A tyrosine on a strand of the WSC domain of human Kremen protein 1 was our landmark. It shared the binding site with several phenylalanines, a few acidic side chains and a polar stretch rich in serine and threonine. Our question was what an antibody Fv should bring to such a surface.

The target sequence was: MPGNLGCYKDHGNPPPLTGTSKTSNKLTIQTCISFCRSQRFKFAGMESGYACFCGNNPDYWKYGEAASTECNSVCFGDHTQPCGGDGRIILFDTL

The starting antibody was: VH: QITLKESGPTLVKPTQTLTLTCTFSGFSLSTGNYAVSWIRQPPGKALEWLALIFGNRVVPNNPSLKSRLTVTKDTSKNQVVLTMTNMDPVDTATYYCARSGDDMYIDYWGQGTLVTVSS VL: DIQMTQSPSSLSTSVGDRVTITCRASQGIDDDLAWYQQKPGKAPKLLIYEASTLQSGVASRFSGSGSGTDFTFTISSLQPEDVATYFCQQYFTHPWTFGQGTKLEIK

This is the structural model for those sequences.
């Protein structure tokens, strides 16, 4: 997927992407990116299939890379897409 | 038969730390896409959402509340704990815990507990 | 943050009357809107979610409509047990926000 910045650990302290967020049972990569762009954030991150997080300066490399297979929980809105995992955030550029 | 119940002190002095426990049954935070919120309602005023916990993530209302709030969970006890520092008389409110399910709207509320902050 | 503006703030009407309460969001929230009933001394109870979907076990005289920014809650025929305060709430984005409520009384 274009704009994919990879899979990262989310230890929750400090959490990545603290700008705004939403949850949705219809979440897709595209809906999360569109939501974060509409809220004027540069980055979108998804966790657990239903959680969308937005931010501008996440310093995402500081949270530690995870294998892409750890971010393969399917998006609730499209089961063919990866939407992160438990404690794993998949990051995208919103541009 | 989903239930939530708030417990903790009903009177706190200014500057003290409030700790409230939400004990729930009929669902688990370790399975499914459930979340628990803390919400408060000052007497005669609108409801204010304070924070949400799901998985390992806590989402606070705003930066000023973020600095005062800690929300933790104990999934083995079906409990979520709110800690709020530096209480002030303006924090006097009924405090509720509430559940969100797969559809992410709040579907069940606890009965609430009134917390009065006064000297 | 999304402000929810609810009107009227209070309403007094007769049993059997149609009641209409409106809620306006400061920006689009799709249909991520819920309506709650709160009786004196009790916790809120979910009536409607997704703007128009009636929660299981809720009387059919309650309904909701709208999308985007403008939403309406209706009681088709007011009953004595409907005396309560009614709130809208958006769950489109965090932080979740509530309307100030409408206090409904019977004349």
């Amino acid at each position: 997927m274009p704009g994919n910045l990879g899979c990262y650990k989310d230890h929750g302290n400090p959490p990545p992407l603290t700008g705004t967020s939403k949850t949705s049972n219809k979440l897709t990569i595209q809906t999360c990116i569109s939501f974060c762009r509409s809220q004027r954030f540069k980055f979108a991150g998804m966790e657990s299939g239903y959680a969308c997080f937005c931010g501008n300066n996440p310093d995402y490399w500081k949270y530690g890379e995870a294998a892409s297979t750890e971010c393969n929980s399917v998006c609730f809105g499209d089961h063919t897409q990866p939407c992160g995992g438990d404690g794993r955030i998949i990051l995208f550029d919103t541009l | 038969q989903i239930t939530l119940k708030e417990s903790g002190p009903t009177l706190v002095k200014p500057t003290q730390t409030l700790t409230l426990t939400c004990t729930f049954s009929g669902f688990s935070l370790s399975t499914g896409n459930y979340a628990v919120s803390w919400i408060r309602q000052p007497p005669g005023k609108a409801l204010e959402w304070l924070a949400l916990i799901f998985g390992n993530r806590v989402v606070p209302n705003n930066p000023s509340l973020k600095s005062r709030l800690t929300v933790t969970k104990d999934t083995s006890k079906n409990q979520v704990v709110l800690t709020m520092t530096n209480m002030d008389p303006v924090d006097t409110a009924t405090y509720y815990c509430a559940r969100s399910g797969d559809d992410m709207y709040i579907d069940y509320w606890g009965q609430g507990t009134l917390v009065t902050v006064s000297s | 943050d999304i402000q929810m503006t609810q009107s009227p703030s209070s309403l007094s009407t007769s049993v059997g009357d149609r009641v209409t309460i409106t809620c306006r969001a400061s920006q689009g929230i799709d249909d991520d809107l819920a309506w709650y009933q709160q009786k004196p001394g009790k916790a809120p109870k979910l009536l409607i979610y997704e703007a128009s979907t009636l929660q299981s076990g809720v009387a059919s005289r309650f309904s909701g409509s709208g999308s985007g920014t403008d939403f309406t809650f209706t009681i088709s025929s007011l009953q004595p047990e409907d005396v309560a305060t009614y709130f809208c709430q958006q769950y489109f984005t965090h932080p979740w926000t509530f309307g100030q409520g409408t206090k409904l009384e019977i004349k």

Every structure and binding effect here was computed, and nothing was measured. Antibody residues carry HC or LC for heavy or light chain, numbered sequentially along each, and unlabelled residues belong to the target. Each mutant was built on the running best, initially the starting antibody, and compared with it.

We begin with HC Asn33→Arg, HC Arg57→Trp and LC Asp32→Tyr. HC Asn33 lay against our tyrosine, Tyr50, and Phe76, while LC Asp32 grazed Lys22. HC Arg57 formed salt bridges with Asp10 and Glu47 and hydrogen-bonded to the Pro16 backbone. The mutant was predicted to bind worse. The pose shifted, and although the tryptophan packed broadly and bonded to Asp10, it could not form salt bridges. That may have been the cost, though the other mutations could share the blame.

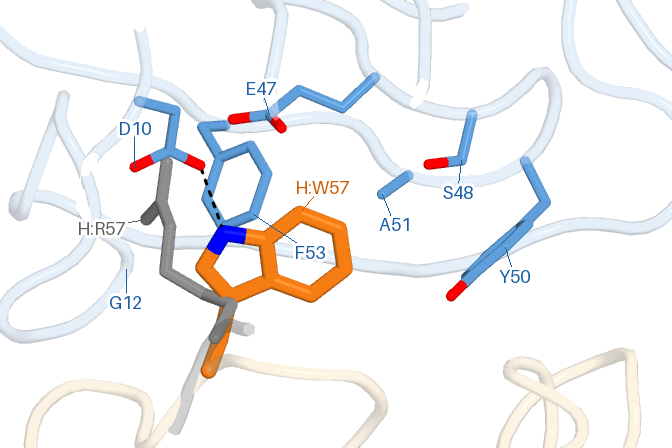
HC Arg57→Trp near Asp10, Glu47 and Phe53, with the old side chain in gray, the new one in orange and target residues in blue. Dashes in these pictures mark polar contacts in a single prediction; the text follows the consensus of the predictions, so the two can differ.

Next came LC His94→Ser. The histidine hydrogen-bonded to Ser21 and rested against Ser21 and Lys22. Predicted affinity decreased. Serine made hydrogen bonds to Thr20 and Ser21 but gave up the packing, suggesting that extra polar contacts could not replace the ring's fit.

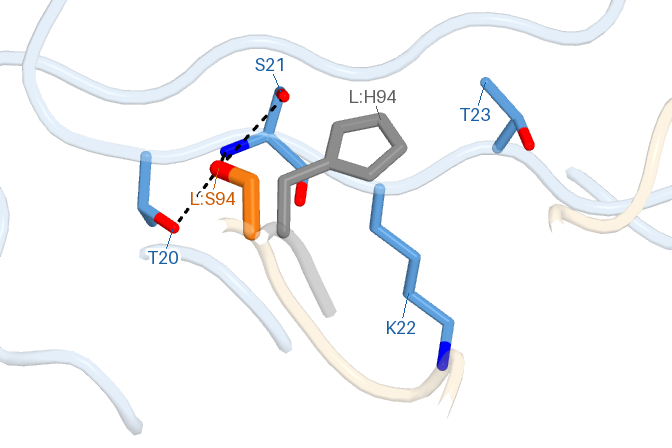
LC His94→Ser beside Thr20, Ser21 and Lys22.

Another mutant combined HC Arg57→Ile, HC Met104→Tyr and LC Thr93→His. The arginine held its salt bridges, the methionine lay across Thr23, Ser24 and Tyr50, and the threonine bonded to Thr20 and Ser21 while touching Phe35. The result was a large predicted loss. No reliable pose emerged, so lost charge pairing and crowding by the larger rings remained guesses.

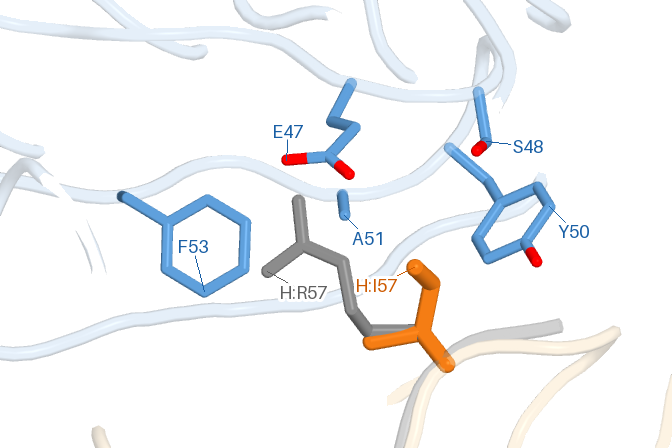
HC Arg57→Ile near Glu47, Tyr50 and Phe53, with the old antibody laid onto the new pose.

What about HC Asp103→Leu, LC Gln27→Asn and LC Phe92→Ile? The original residues, respectively, hydrogen-bonded to Asn25, brushed Gln39 and packed against Phe35. This mutant was predicted to bind worse. Leucine reached Tyr50 and bonded to Thr23 through its backbone, but those original contacts were gone. Losing the Asn25 bond or the aromatic packing could each have contributed.

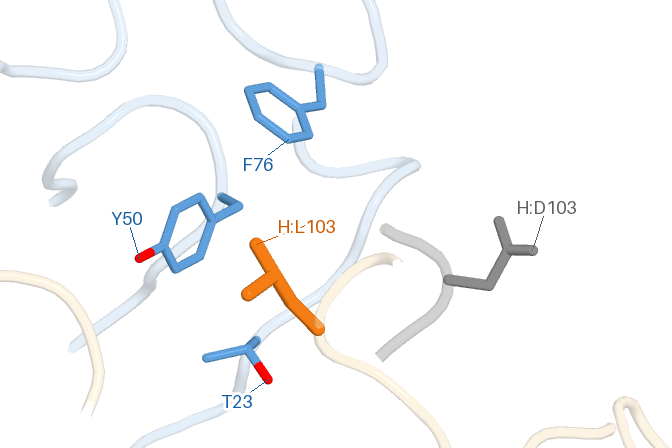
HC Asp103→Leu near Thr23, Tyr50 and Phe76, with the old antibody laid onto the new pose.

HC Asn56→Asp then came with LC His94→Leu. The asparagine only skimmed Gly12 and Asp86, whereas the histidine engaged Ser21 and Lys22. Predicted affinity decreased sharply, and the complex could not be placed with confidence. An acid near Asp86 may have been repelled, compounding the removal of the histidine.

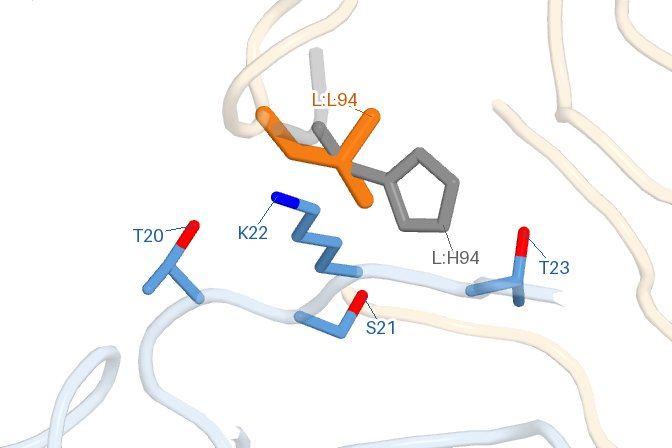
LC His94→Leu beside Ser21, Lys22 and Thr23.

LC Asp32→Glu lengthened an acid that had scarcely reached Lys22. Predicted binding was essentially unchanged. Glutamate hydrogen-bonded to Ser24, but packing against Phe35 and Phe76 slipped elsewhere, perhaps cancelling any benefit.

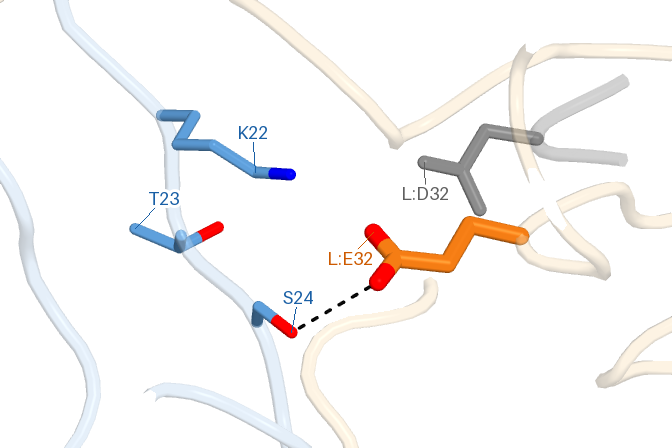
LC Asp32→Glu near Lys22, Thr23 and Ser24.

In the next mutant, LC Phe92→Trp and LC His94→Leu replaced the ring against Phe35 and the ring against Ser21 and Lys22. They brought a predicted loss. Tryptophan still met Phe35, while leucine touched Ser21 without hydrogen bonds or Lys22 packing. Given the earlier serine mutant, the missing histidine was the likelier cause.

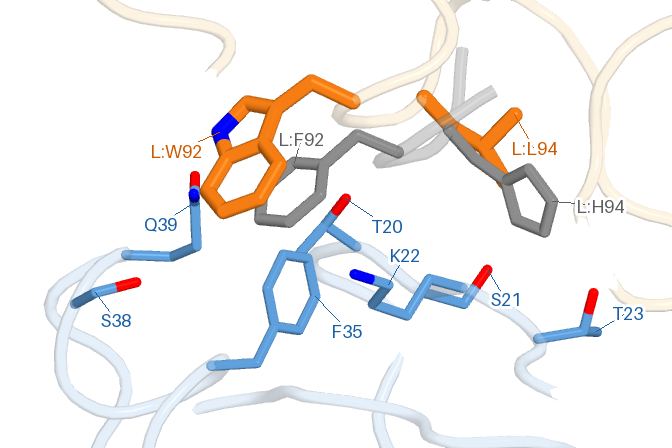
LC His94→Leu and LC Phe92→Trp with Ser21, Lys22 and Phe35.

HC Asn33→Lys put a positive charge where asparagine had touched Tyr50 and Phe76. Predicted affinity held about steady. Lysine kept only the Phe76 contact, while the HC Gly32 backbone bonded to Tyr50, so the loop seemed able to compensate.

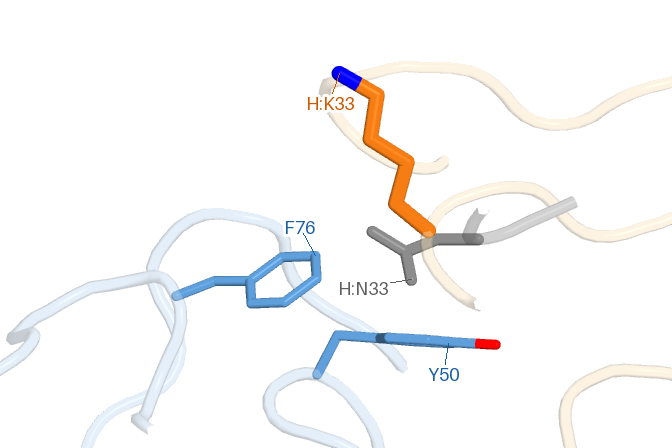
HC Asn33→Lys beside Tyr50 and Phe76.

HC Met104→Thr shortened the side chain spanning Thr23, Ser24 and Tyr50. It made little difference to predicted binding. Threonine reached the same partners, suggesting that methionine's length was unnecessary.

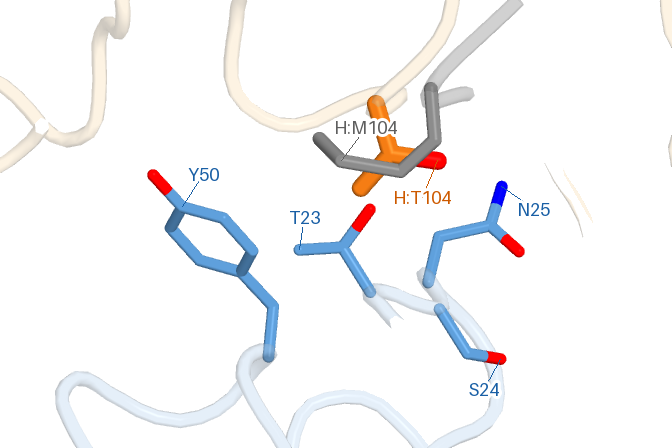
HC Met104→Thr with Thr23, Ser24 and Tyr50.

HC Met104→Asn changed that position again, alongside HC Phe54→Leu, which removed a ring lying against Tyr50, Ala51 and Phe53. This mutant was predicted to bind about as well as the starting antibody, still the running best. Leucine packed against Thr23, Tyr50 and Phe53, and asparagine hydrogen-bonded to Thr23, apparently an even exchange.

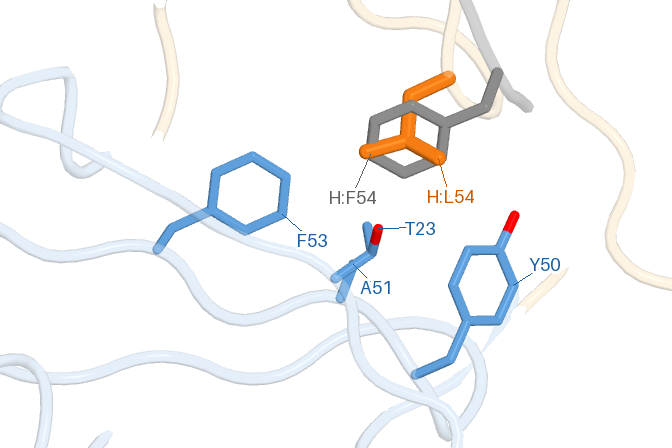
HC Phe54→Leu among Thr23, Tyr50, Ala51 and Phe53.

HC Asp102→Asn neutralized a residue in only glancing contact with Asn25. Predicted affinity increased, and this became the running best. In a shifted pose, the asparagine's backbone bonded to Thr23 and Ser24, and the residue also hydrogen-bonded to Asn25 and packed against Tyr50. Burying a neutral amide costs less than burying a charge, which probably let the loop settle closer.

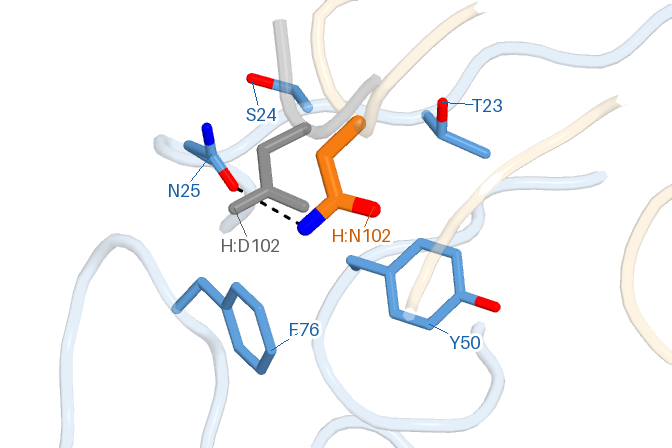
HC Asp102→Asn near Ser24, Asn25 and Tyr50, with the old antibody laid onto the new pose.

On that background came HC Asn102→Ser and HC Met104→Gly. The asparagine held the contacts just described, and the methionine now leaned on Lys22 and Thr23. The pair gave a predicted gain and was carried forward. Serine kept the bonds to Ser24 and Asn25 and packed against both Tyr50 and Phe76, while glycine hardly met Thr23. Less bulk may have seated the loop better, though neither mutation was tested alone.

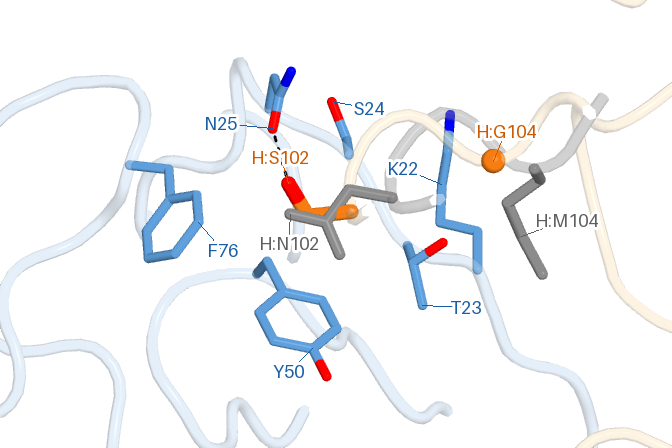
HC Asn102→Ser and HC Met104→Gly with Thr23, Ser24, Asn25, Tyr50 and Phe76.

Back on the light chain, LC Gln27→Ala and LC Phe92→Glu changed residues that grazed Gln39 and rested on Phe35, respectively. Predicted affinity barely moved, and neither was kept. Glutamate formed a salt bridge with Lys22, but LC Asp32 lost the one it had by then acquired. One acid seemed simply to have displaced another.

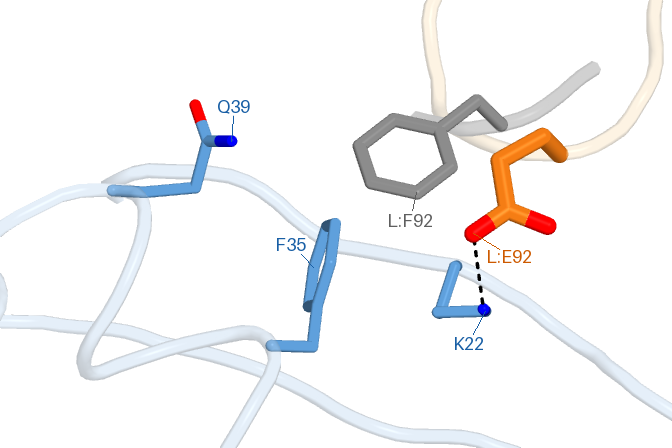
LC Phe92→Glu near Lys22, Phe35 and Gln39.

Then came HC Gly32→Pro, HC Asn33→Gly and LC Thr93→Ile. The original glycine had no lasting contact, the asparagine touched Tyr50 and Phe76, and the threonine bonded to Thr20 and Ser21 beside Phe35. The mutant was predicted to bind better and became the running best. Isoleucine traded hydrogen bonds for packing against Thr20, Phe35 and Gln39, while both new HC residues lightly brushed Tyr50. Better nonpolar coverage, a reshaped HC loop or both could explain the gain.

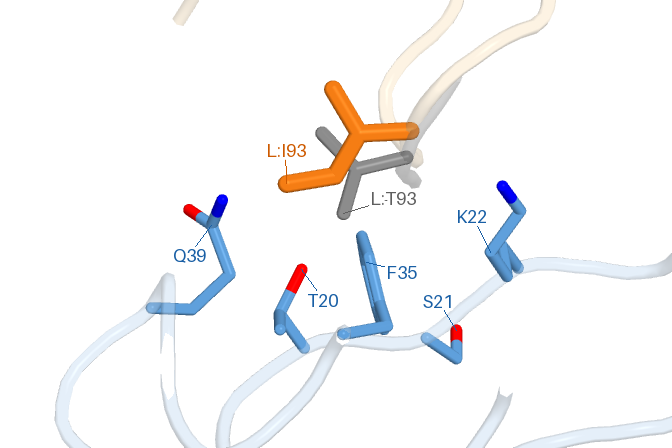
LC Thr93→Ile with Thr20, Phe35 and Gln39.

HC Asn56→Thr was paired with HC Val59→Ile. The asparagine by now bonded to the Asp10 backbone, and the valine just reached Ser21. There was a slight predicted gain, and both were kept. Threonine hydrogen-bonded to Asp10 and Glu47, while isoleucine stayed peripheral. HC Arg57 lost its salt bridge to Glu47, which may have limited the benefit.

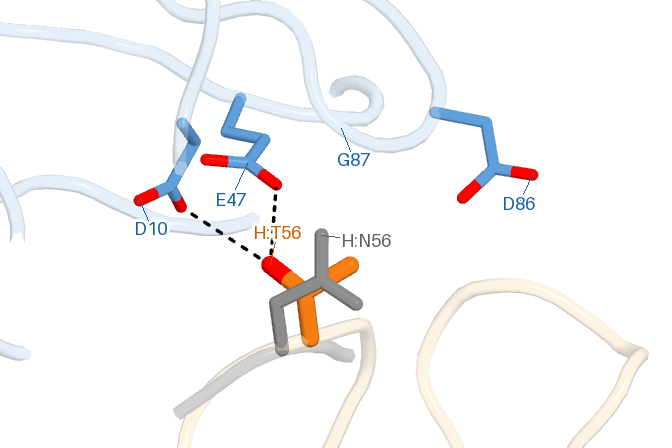
HC Asn56→Thr near Asp10, Glu47 and Asp86.

That mutant was the best overall, predicted to bind far better than the starting antibody, with a confidently modelled interface. It carried HC Gly32→Pro, HC Asn33→Gly, HC Asn56→Thr, HC Val59→Ile, HC Asp102→Ser, HC Met104→Gly and LC Thr93→Ile.

Its sequence was: VH: QITLKESGPTLVKPTQTLTLTCTFSGFSLSTPGYAVSWIRQPPGKALEWLALIFGTRVIPNNPSLKSRLTVTKDTSKNQVVLTMTNMDPVDTATYYCARSGSDGYIDYWGQGTLVTVSS VL: DIQMTQSPSSLSTSVGDRVTITCRASQGIDDDLAWYQQKPGKAPKLLIYEASTLQSGVASRFSGSGSGTDFTFTISSLQPEDVATYFCQQYFIHPWTFGQGTKLEIK

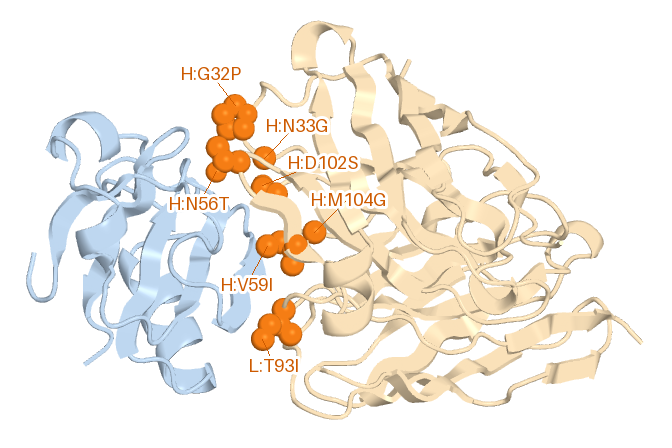
The whole final complex, with the target in pale blue, the antibody in pale orange and side chains that differ from the start as orange spheres.

So what did this target want? Along Thr23 to Asn25, the predictions favored a small, neutral, polar residue at HC 102, bonding through its backbone, with HC Asp103 holding Asn25 and little bulk needed at HC 104. At Tyr50 and Phe53 they favored a hydrophobic side chain at HC 54. Near Asp10 and Glu47 they favored hydrogen-bond donors, HC Arg57 and, more tentatively, HC Thr56. On the light chain they favored LC His94 against Ser21 and Lys22, and the best design covered Phe35 with LC Phe92 and LC Ile93 while LC Asp32 paired with Lys22.

The clearest things to avoid, by these predictions, were aspartate at HC 102 and replacing LC His94. Removing HC Arg57 or HC Asp103, or placing an acid at HC 56, also looked costly, though each was seen only alongside other mutations.